The site on this bacterial phosphoesterase posed a mixed chemical problem: leucine, valine and proline side chains lay among glutamates and a lysine, so a binder had to cover nonpolar surface while accommodating nearby charges. The binder was a 122-residue nanobody, numbered sequentially along its chain. All structures were computed, and every effect described here came from a model's assessment of the interface rather than from measurement.

Target sequence: MRIGVISDTHLPGYSNRLKKIVERYFSDVDLILHAGDLVDLGVLEVFGERPVKAVCGNMDPLSVRRVLPDRLILEIKGFRLGIMHGWGSGANLEEKLYSVLGPVDCLIYGHTHFPVNRKKEGVLFFNPGSALEKRYAPVNTVGILEIGEAITGNILKIEIEKEP

Starting nanobody: QVQLQESGGGSVQPGGSLTLSCAASGYPFKHLAMGWFRQAPGKENEGVAAINSSGGRTTYADSVKGRFTISRDNAKDTVYLRMNSLKPEDTAIYYCASALTINLRPEYYDYWGQGTQVTVSS

Predicted structure:
């Protein structure tokens, strides 16, 4: 099973650029996970008929927070995936998130805009980075999770030409 | 949070018609896909029909195509299921649910109503 993972899109609505990113990098995924900071639910229209699960982030307004939970636990092929955006300065963020989500095989988060794909003490920590944010992200990225006999992650650098 | 309330269920004879309604409250209905699902006694929950946020795209289970029509009114925050040519096998509790994108897979729906009973018997 392939899962597209995206975070920190920070868009006021529909975006042709995000649609191109989804079509190029998520064309063959079974599920999309959005780890928060959408800013507007209208952005979700770019995903088309691909199943989407999402959490809210710290920059999401009340209109988003009324619809999206602040955390999710998904059970996929016998694995537990925990999803939460994150908060604060980023110091010890993975430990803070683990204490909130509890035991998981994969912990998915956003907030920092830095991609993370690393295993620690049997847990895969996965942050797709920011797909579109220019000011605070070193590069724009998305993530792919592959779930089979194990969970593996891959961070993809976005190489779509930026619009003026 | 989104709250969903179904209405319009009841008993009908085979060949009859019913229209179910699902009123949403507590938020931005116009940005959500909506679906109708049903569960007969002892069976798993199955997708019946779904409609995207704008209403421009719909999908149906094969067992109901041509008989059921899903629609929505975003000004009233309401989704409908018009059921014609009802059969005994349509007997179930019908649920409305919301998701971020259109599909007939109950595991991808986030918020659920309490259900309304539809009974088709002679």
């Amino acid at each position: 099973m392939r899962i597209g993972v995206i975070s920190d899109t920070h868009l006021p609505g529909y975006s042709n650029r995000l649609k191109k990113i989804v079509e190029r990098y998520f064309s063959d995924v079974d599920l999309i996970l959005h780890a928060g900071d959408l800013v507007d639910l209208g952005v979700l229209e770019v995903f088309g008929e691909r199943p989407v699960k999402a959490v809210c982030g710290n920059m999401d307004p009340l209109s988003v927070r009324r619809v999206l939970p602040d955390r999710l636990i998904l059970e996929i092929k016998g694995f537990r995936l925990g999803i939460m955006h994150g908060w604060g300065s980023g110091a010890n963020l993975e430990e803070k998130l683990y204490s909130v989500l509890g035991p998981v095989d994969c912990l998915i988060y956003g907030h920092t805009h830095f991609p993370v794909n690393r295993k620690k003490e049997g847990v895969l920590f996965f942050n797709p980075g920011s797909a579109l944010e220019k000011r605070y992200a070193p590069v724009n990225t998305v993530g792919i999770l592959e779930i089979g006999e194990a969970i593996t992650g891959n961070i993809l650098k976005i190489e779509i030409e930026k619009e003026p | 949070q989104v709250q969903l309330q179904e209405s319009g269920g009841g008993s009908v004879q085979p060949g009859g018609s019913l229209t179910l309604s699902c009123a949403a409250s507590g938020y931005p209905f116009k940005h959500l896909a909506m679906g109708w699902f049903r569960q007969a006694p002892g069976k798993e929950n199955e997708g019946v029909a779904a409609i995207n946020s704008s209403g421009g795209r719909t999908t149906y289970a094969d067992s109901v195509k041509g008989r059921f029509t899903i629609s929505r009114d975003n000004a009233k925050d309401t989704v409908y299921l018009r059921m014609n040519s009802l059969k005994p096998e349509d007997t179930a509790i019908y649920y409305c649910a919301s998701a971020l994108t259109i599909n007939l897979r109950p595991e991808y729906y986030d918020y659920w109503g309490q259900g309304t009973q539809v009974t088709v018997s002679s």

In the starting model, P28, H31 and L32 of the binder's CDR1 rested against target L41 and V67. In CDR3, L100 sat among target L44, V52, K53, A54 and L68, T101 hydrogen-bonded to the target backbone at R50 and V52, and D110 paired with target K53. Each mutant carried one or two swaps in the nanobody and was compared with the working design, the best obtained up to then.

The binder bearing H31F+I102F was predicted to hold the target better than the starting design. In CDR1, F31 kept the histidine's contact with target L41 and also reached V67, nonpolar partners suited to a phenyl ring. In CDR3, F102 lay against target E49, as isoleucine had. Binder N52 and T59 gained hydrogen bonds to target E45 and E49, respectively. Both swaps were carried forward, their contributions unresolved.

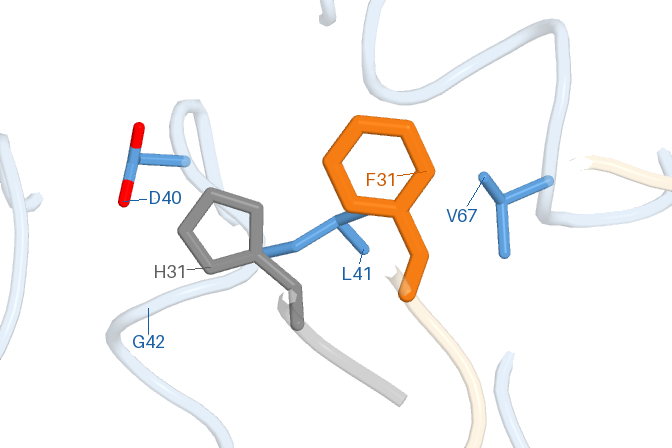
H31F beside target D40, L41, G42 and V67, with the old side chain gray, the new one orange and target residues blue. These views use one predicted model apiece and draw its polar contacts as dashes; a bond that most other predictions lack is treated as absent in the text.

After F102K+R105Q, both in CDR3, predicted affinity was lower. K102 formed a salt bridge with target E49, while Q105 only grazed target P51 and lost the arginine's faint contact with D30. Binder N52 lost its bond to target E45, and binder T59 and L100 lost some packing, which may have outweighed the new charge pair.

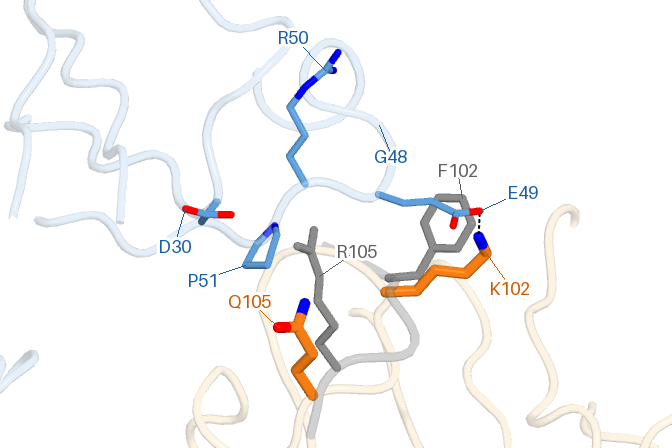
F102K+R105Q with target D30, G48, E49, R50 and P51.

Against the target, the T101Y mutant performed far worse than the working design in the prediction. No reliable pose emerged. This CDR3 threonine had bonded to the target backbone and touched target V52, a close approach that probably left no room for an aromatic ring.

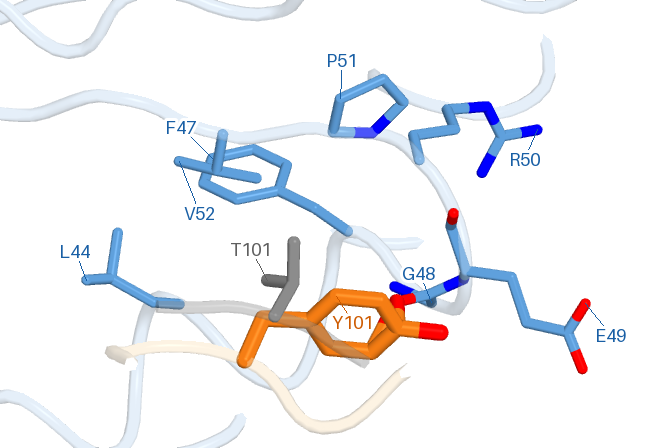
T101Y with target L44 and the stretch from F47 to V52.

For Y27R+Y108E, computed affinity worsened sharply. In CDR1, Y27 had touched target V67 and bonded to its backbone; in CDR3, Y108 had covered target M1, L31 and P51. The mutant could not be placed with confidence, plausibly because charges had replaced rings on nonpolar surface.

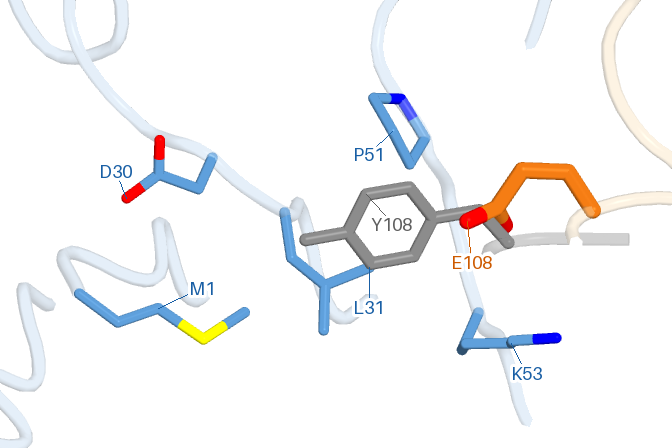
Y108E with target M1, D30, L31, P51 and K53.

The pair N52H+N103S greatly lowered predicted binding. N52 in CDR2 had hydrogen-bonded to target E45, whereas N103 in CDR3 had only brushed target E49 and P51. Disruption of that bond was one possible cause, but the complex was too uncertain to tell.

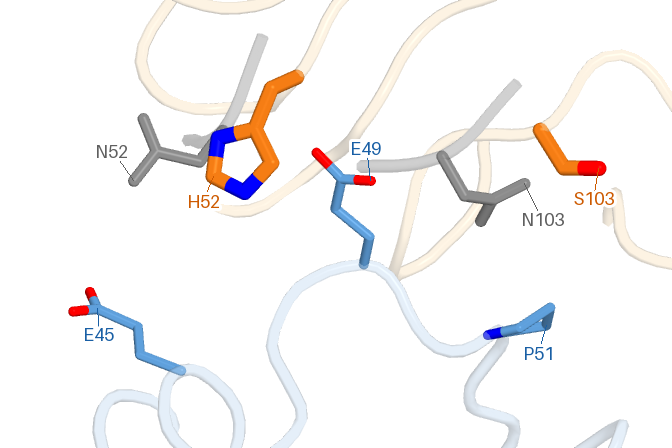
N52H+N103S with target E45, E49 and P51.

Once L100F was introduced, the modelled interaction weakened greatly. The CDR3 leucine had nestled between target L44, L68 and the strand from V52 to A54. Phenylalanine gave no dependable pose despite being nonpolar, suggesting a hollow selective for size and shape.

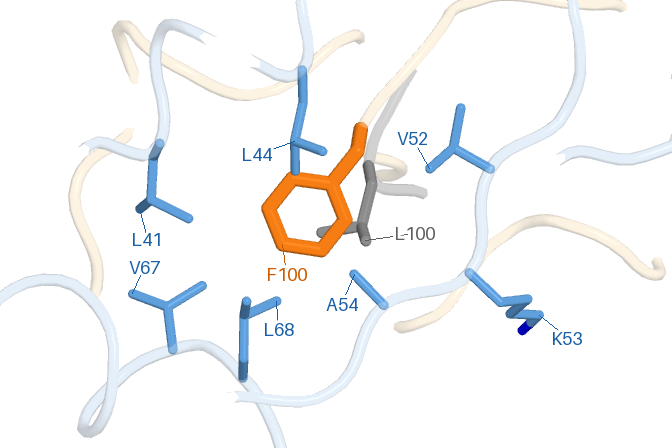
L100F with target L41, L44, V52, K53, A54, V67 and L68.

The binder carrying Y109H was expected to bind more tightly than the working design. Neither residue at this CDR3 position touched the target consistently, so the contacts did not explain the gain. The swap was retained.

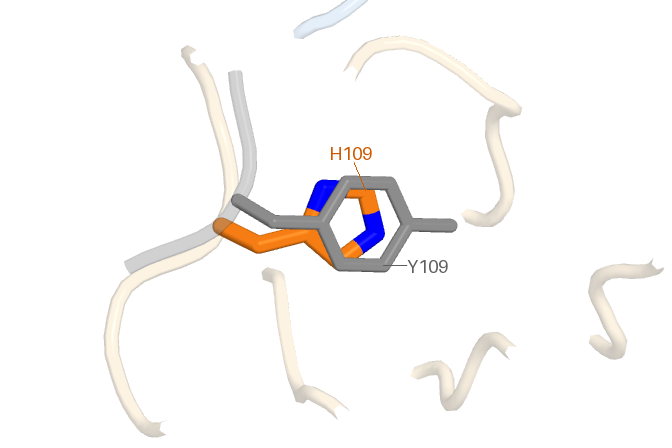
Y109H, with no target residue close enough to be drawn.

After T59S+L100K, predicted affinity was much lower, and no trustworthy pose was found. T59 in CDR2 had packed against and bonded to target E49. Serine kept a hydroxyl there, whereas lysine brought a charge to the leucine's largely nonpolar hollow beside target K53, making it the likelier, though unproven, cause.

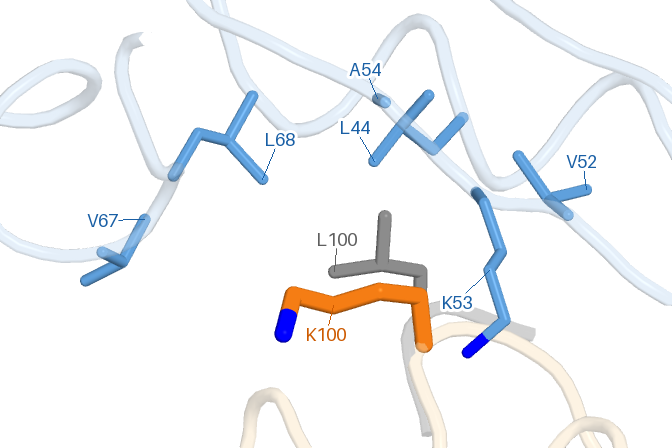
L100K with target L44, V52, K53, A54, V67 and L68.

The T59N+T101M mutant also fared far worse in the model, which could not settle on a placement. Both threonines had formed hydrogen bonds, T59 to target E49 and T101 to the backbone of target R50. Methionine was longer and lacked a hydroxyl, and like tyrosine it may have fitted poorly.

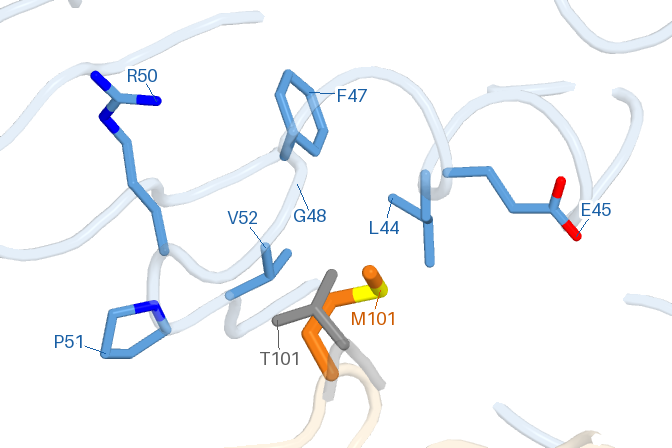
T101M with target L44, E45, F47, G48, R50, P51 and V52.

With Y27F+L100I, computed affinity declined. Binder Y27 by then only skimmed target R66, and F27 made no lasting contact. I100 touched the same target residues as leucine, so the contacts revealed little; altered branching or the missing tyrosine hydroxyl could have been responsible.

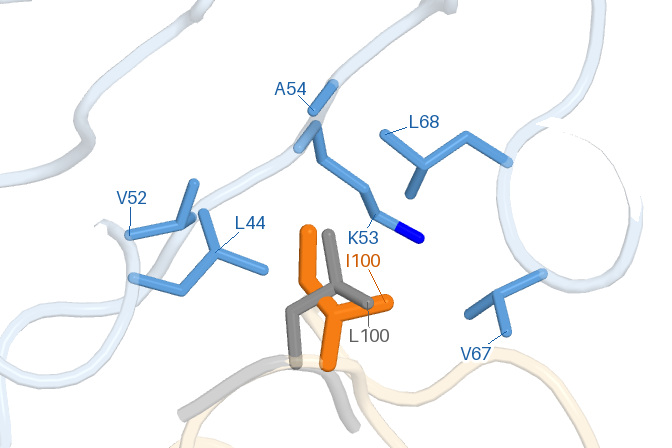
L100I with target L44, V52, K53, A54, V67 and L68.

Here F102R+Y108L reduced predicted binding sharply. Binder F102 had rested on target G48 and E49, and Y108 on target L31 and P51. Without these CDR3 rings the pose was unreliable, perhaps because neither replacement offered a comparably broad nonpolar face.

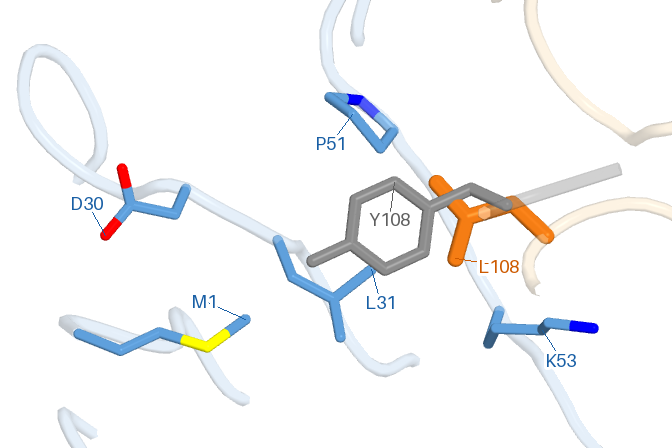
Y108L with target M1, D30, L31, P51 and K53.

Once N52E+R105N was in place, the modelled interaction became much weaker. Binder E52 replaced a hydrogen bond to target E45 with a nearby like charge, which was probably repulsive. N105 gave up a slight contact with target P51. Binder R57 gained a bond to the backbone of target E45, but binder P28 left target V67.

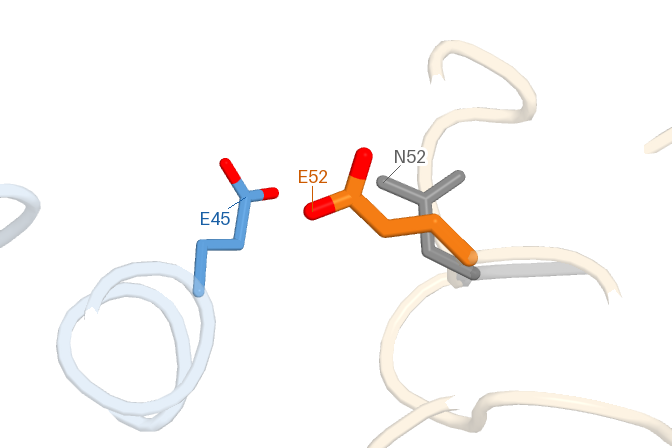
N52E with target E45.

The binder with F31I+F102R was predicted to hold the target far less well. I31 still touched target L41 and V67, while R102 lost target G48 and formed a salt bridge with E49. As with lysine, that pairing brought no net gain, although the smaller side chain at binder position 31 may have shared the blame.

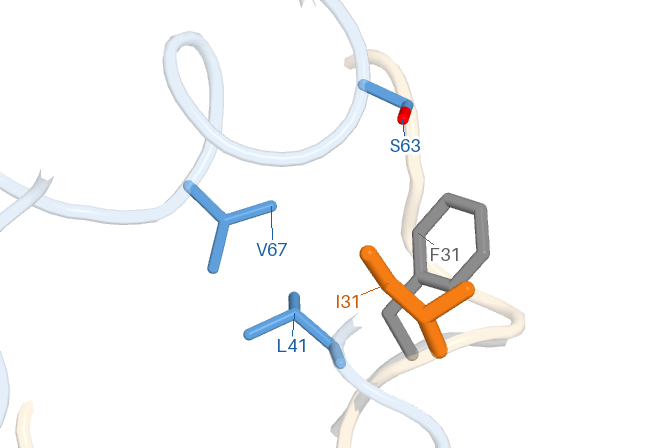
F31I with target L41, S63 and V67.

After L32W+N103F, predicted affinity was higher. In CDR1, W32 packed against target V67, which leucine had by then scarcely reached. In CDR3, F103 kept the asparagine's contact with target P51 and added E49. Binder Y108 gained a backbone hydrogen bond to target K53, while L100 lost target V52. The larger rings presumably covered more of the surface, and both entered the working design.

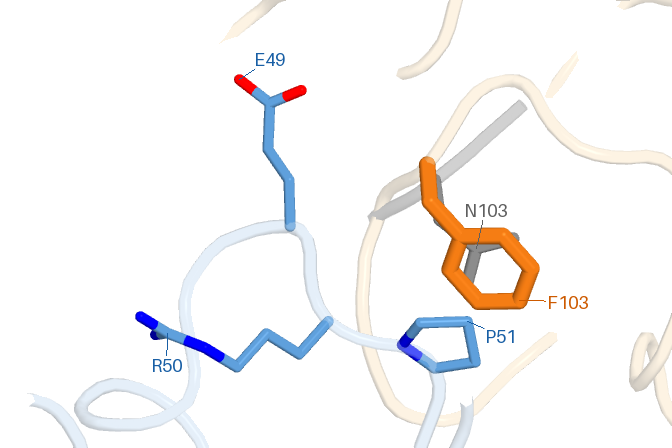
N103F with target E49, R50 and P51.

The T101V mutant performed far worse than the working design in the calculation. Valine touched target V52 and additionally L44, but the hydrogen bond to the backbone of target R50 disappeared. Because valine nearly matches threonine in shape, this single swap pointed to the hydroxyl as the important feature.

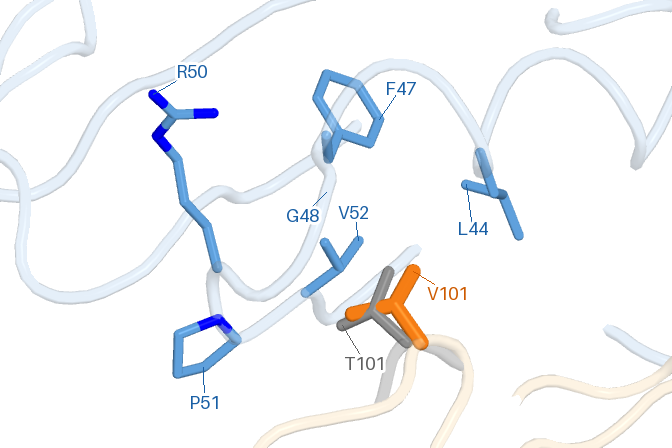
T101V with target L44, F47, G48, R50, P51 and V52.

For F103K+D110E, computed affinity fell steeply, leaving no credible pose. In CDR3, F103 had covered target E49 and P51, and D110 had formed a salt bridge with target K53. Losing the ring or lengthening the acid could each have disturbed the fit.

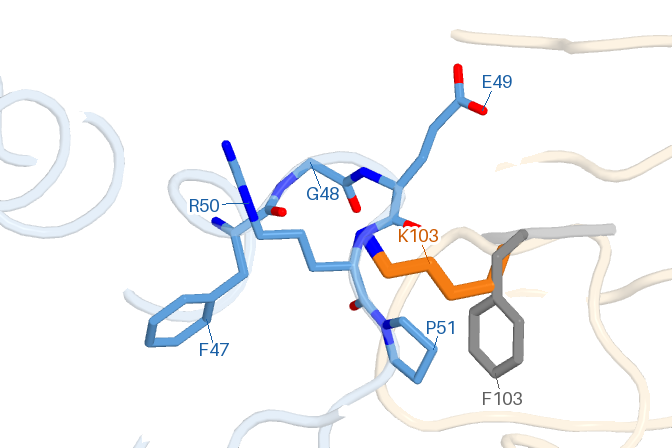
F103K, with the mutant laid onto the earlier design's pose, beside target F47 to P51.

On its own, L100V lowered predicted binding. Valine kept target L44 and picked up V52 but lost K53, A54 and L68, and binder F103 slipped off target E49. The shorter side chain apparently underfilled the hollow.

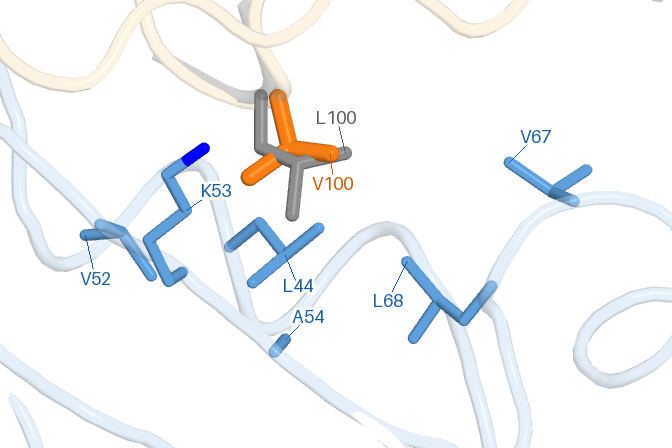
L100V with target L44, V52, K53, A54, V67 and L68.

Once F102I+F103N restored the original residues at these positions, the modelled interaction weakened markedly. I102 still touched target E49, but N103 retained only target P51. The bonds from binder N52 to target E45 and binder Y108 to target K53 vanished, as did T59's packing on target E49, suggesting that one or both rings steadied the wider interface.

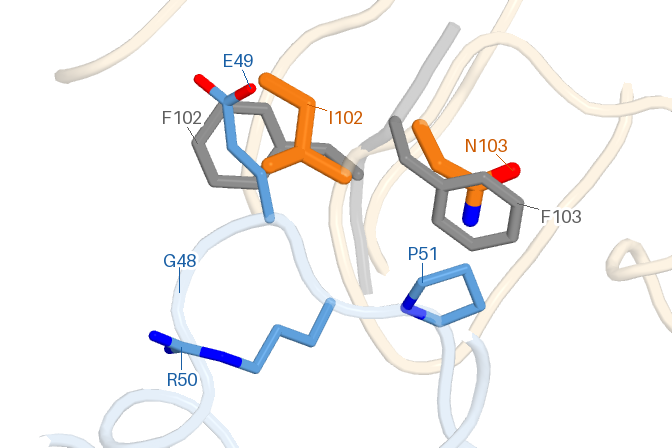
F102I+F103N with target G48, E49, R50 and P51.

The best design overall carried H31F+L32W+I102F+N103F+Y109H. It was predicted to bind far better than the starting nanobody, with a confidently modelled interface.

Final nanobody: QVQLQESGGGSVQPGGSLTLSCAASGYPFKFWAMGWFRQAPGKENEGVAAINSSGGRTTYADSVKGRFTISRDNAKDTVYLRMNSLKPEDTAIYYCASALTFFLRPEYHDYWGQGTQVTVSS

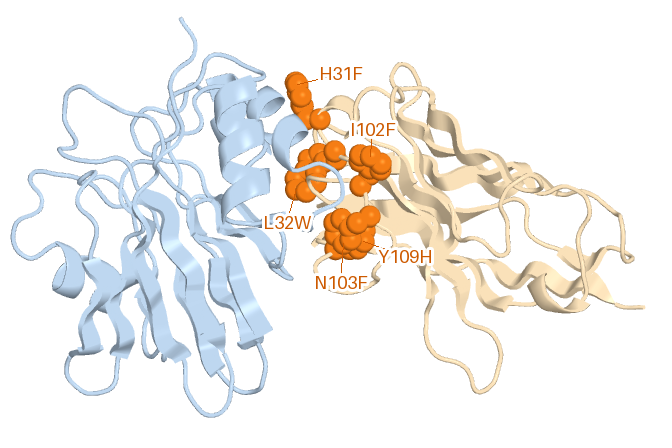
The whole final complex, with the target pale blue, the binder pale orange and side chains that differ from the start as orange spheres.

Overall, the predictions favored a precisely fitted CDR3 center: leucine at binder position 100, between target L44, A54 and L68, and threonine at 101, bonding to the backbone of target R50. Around it they favored aromatic side chains, with binder F31 and W32 on the target L41/V67 patch, F102 and F103 over target E49 and P51, and Y108 on target M1, L31 and P51, although these were only ever changed in paired swaps. The preferred polar partners were binder N52 for target E45 and binder D110 for target K53, on similarly paired evidence. Histidine was favored at binder position 109 for no evident reason. The predictions argued against resizing binder L100, removing the T101 hydroxyl, placing an acid beside target E45, or trading interface rings for charged side chains, even where a salt bridge to target E49 could form.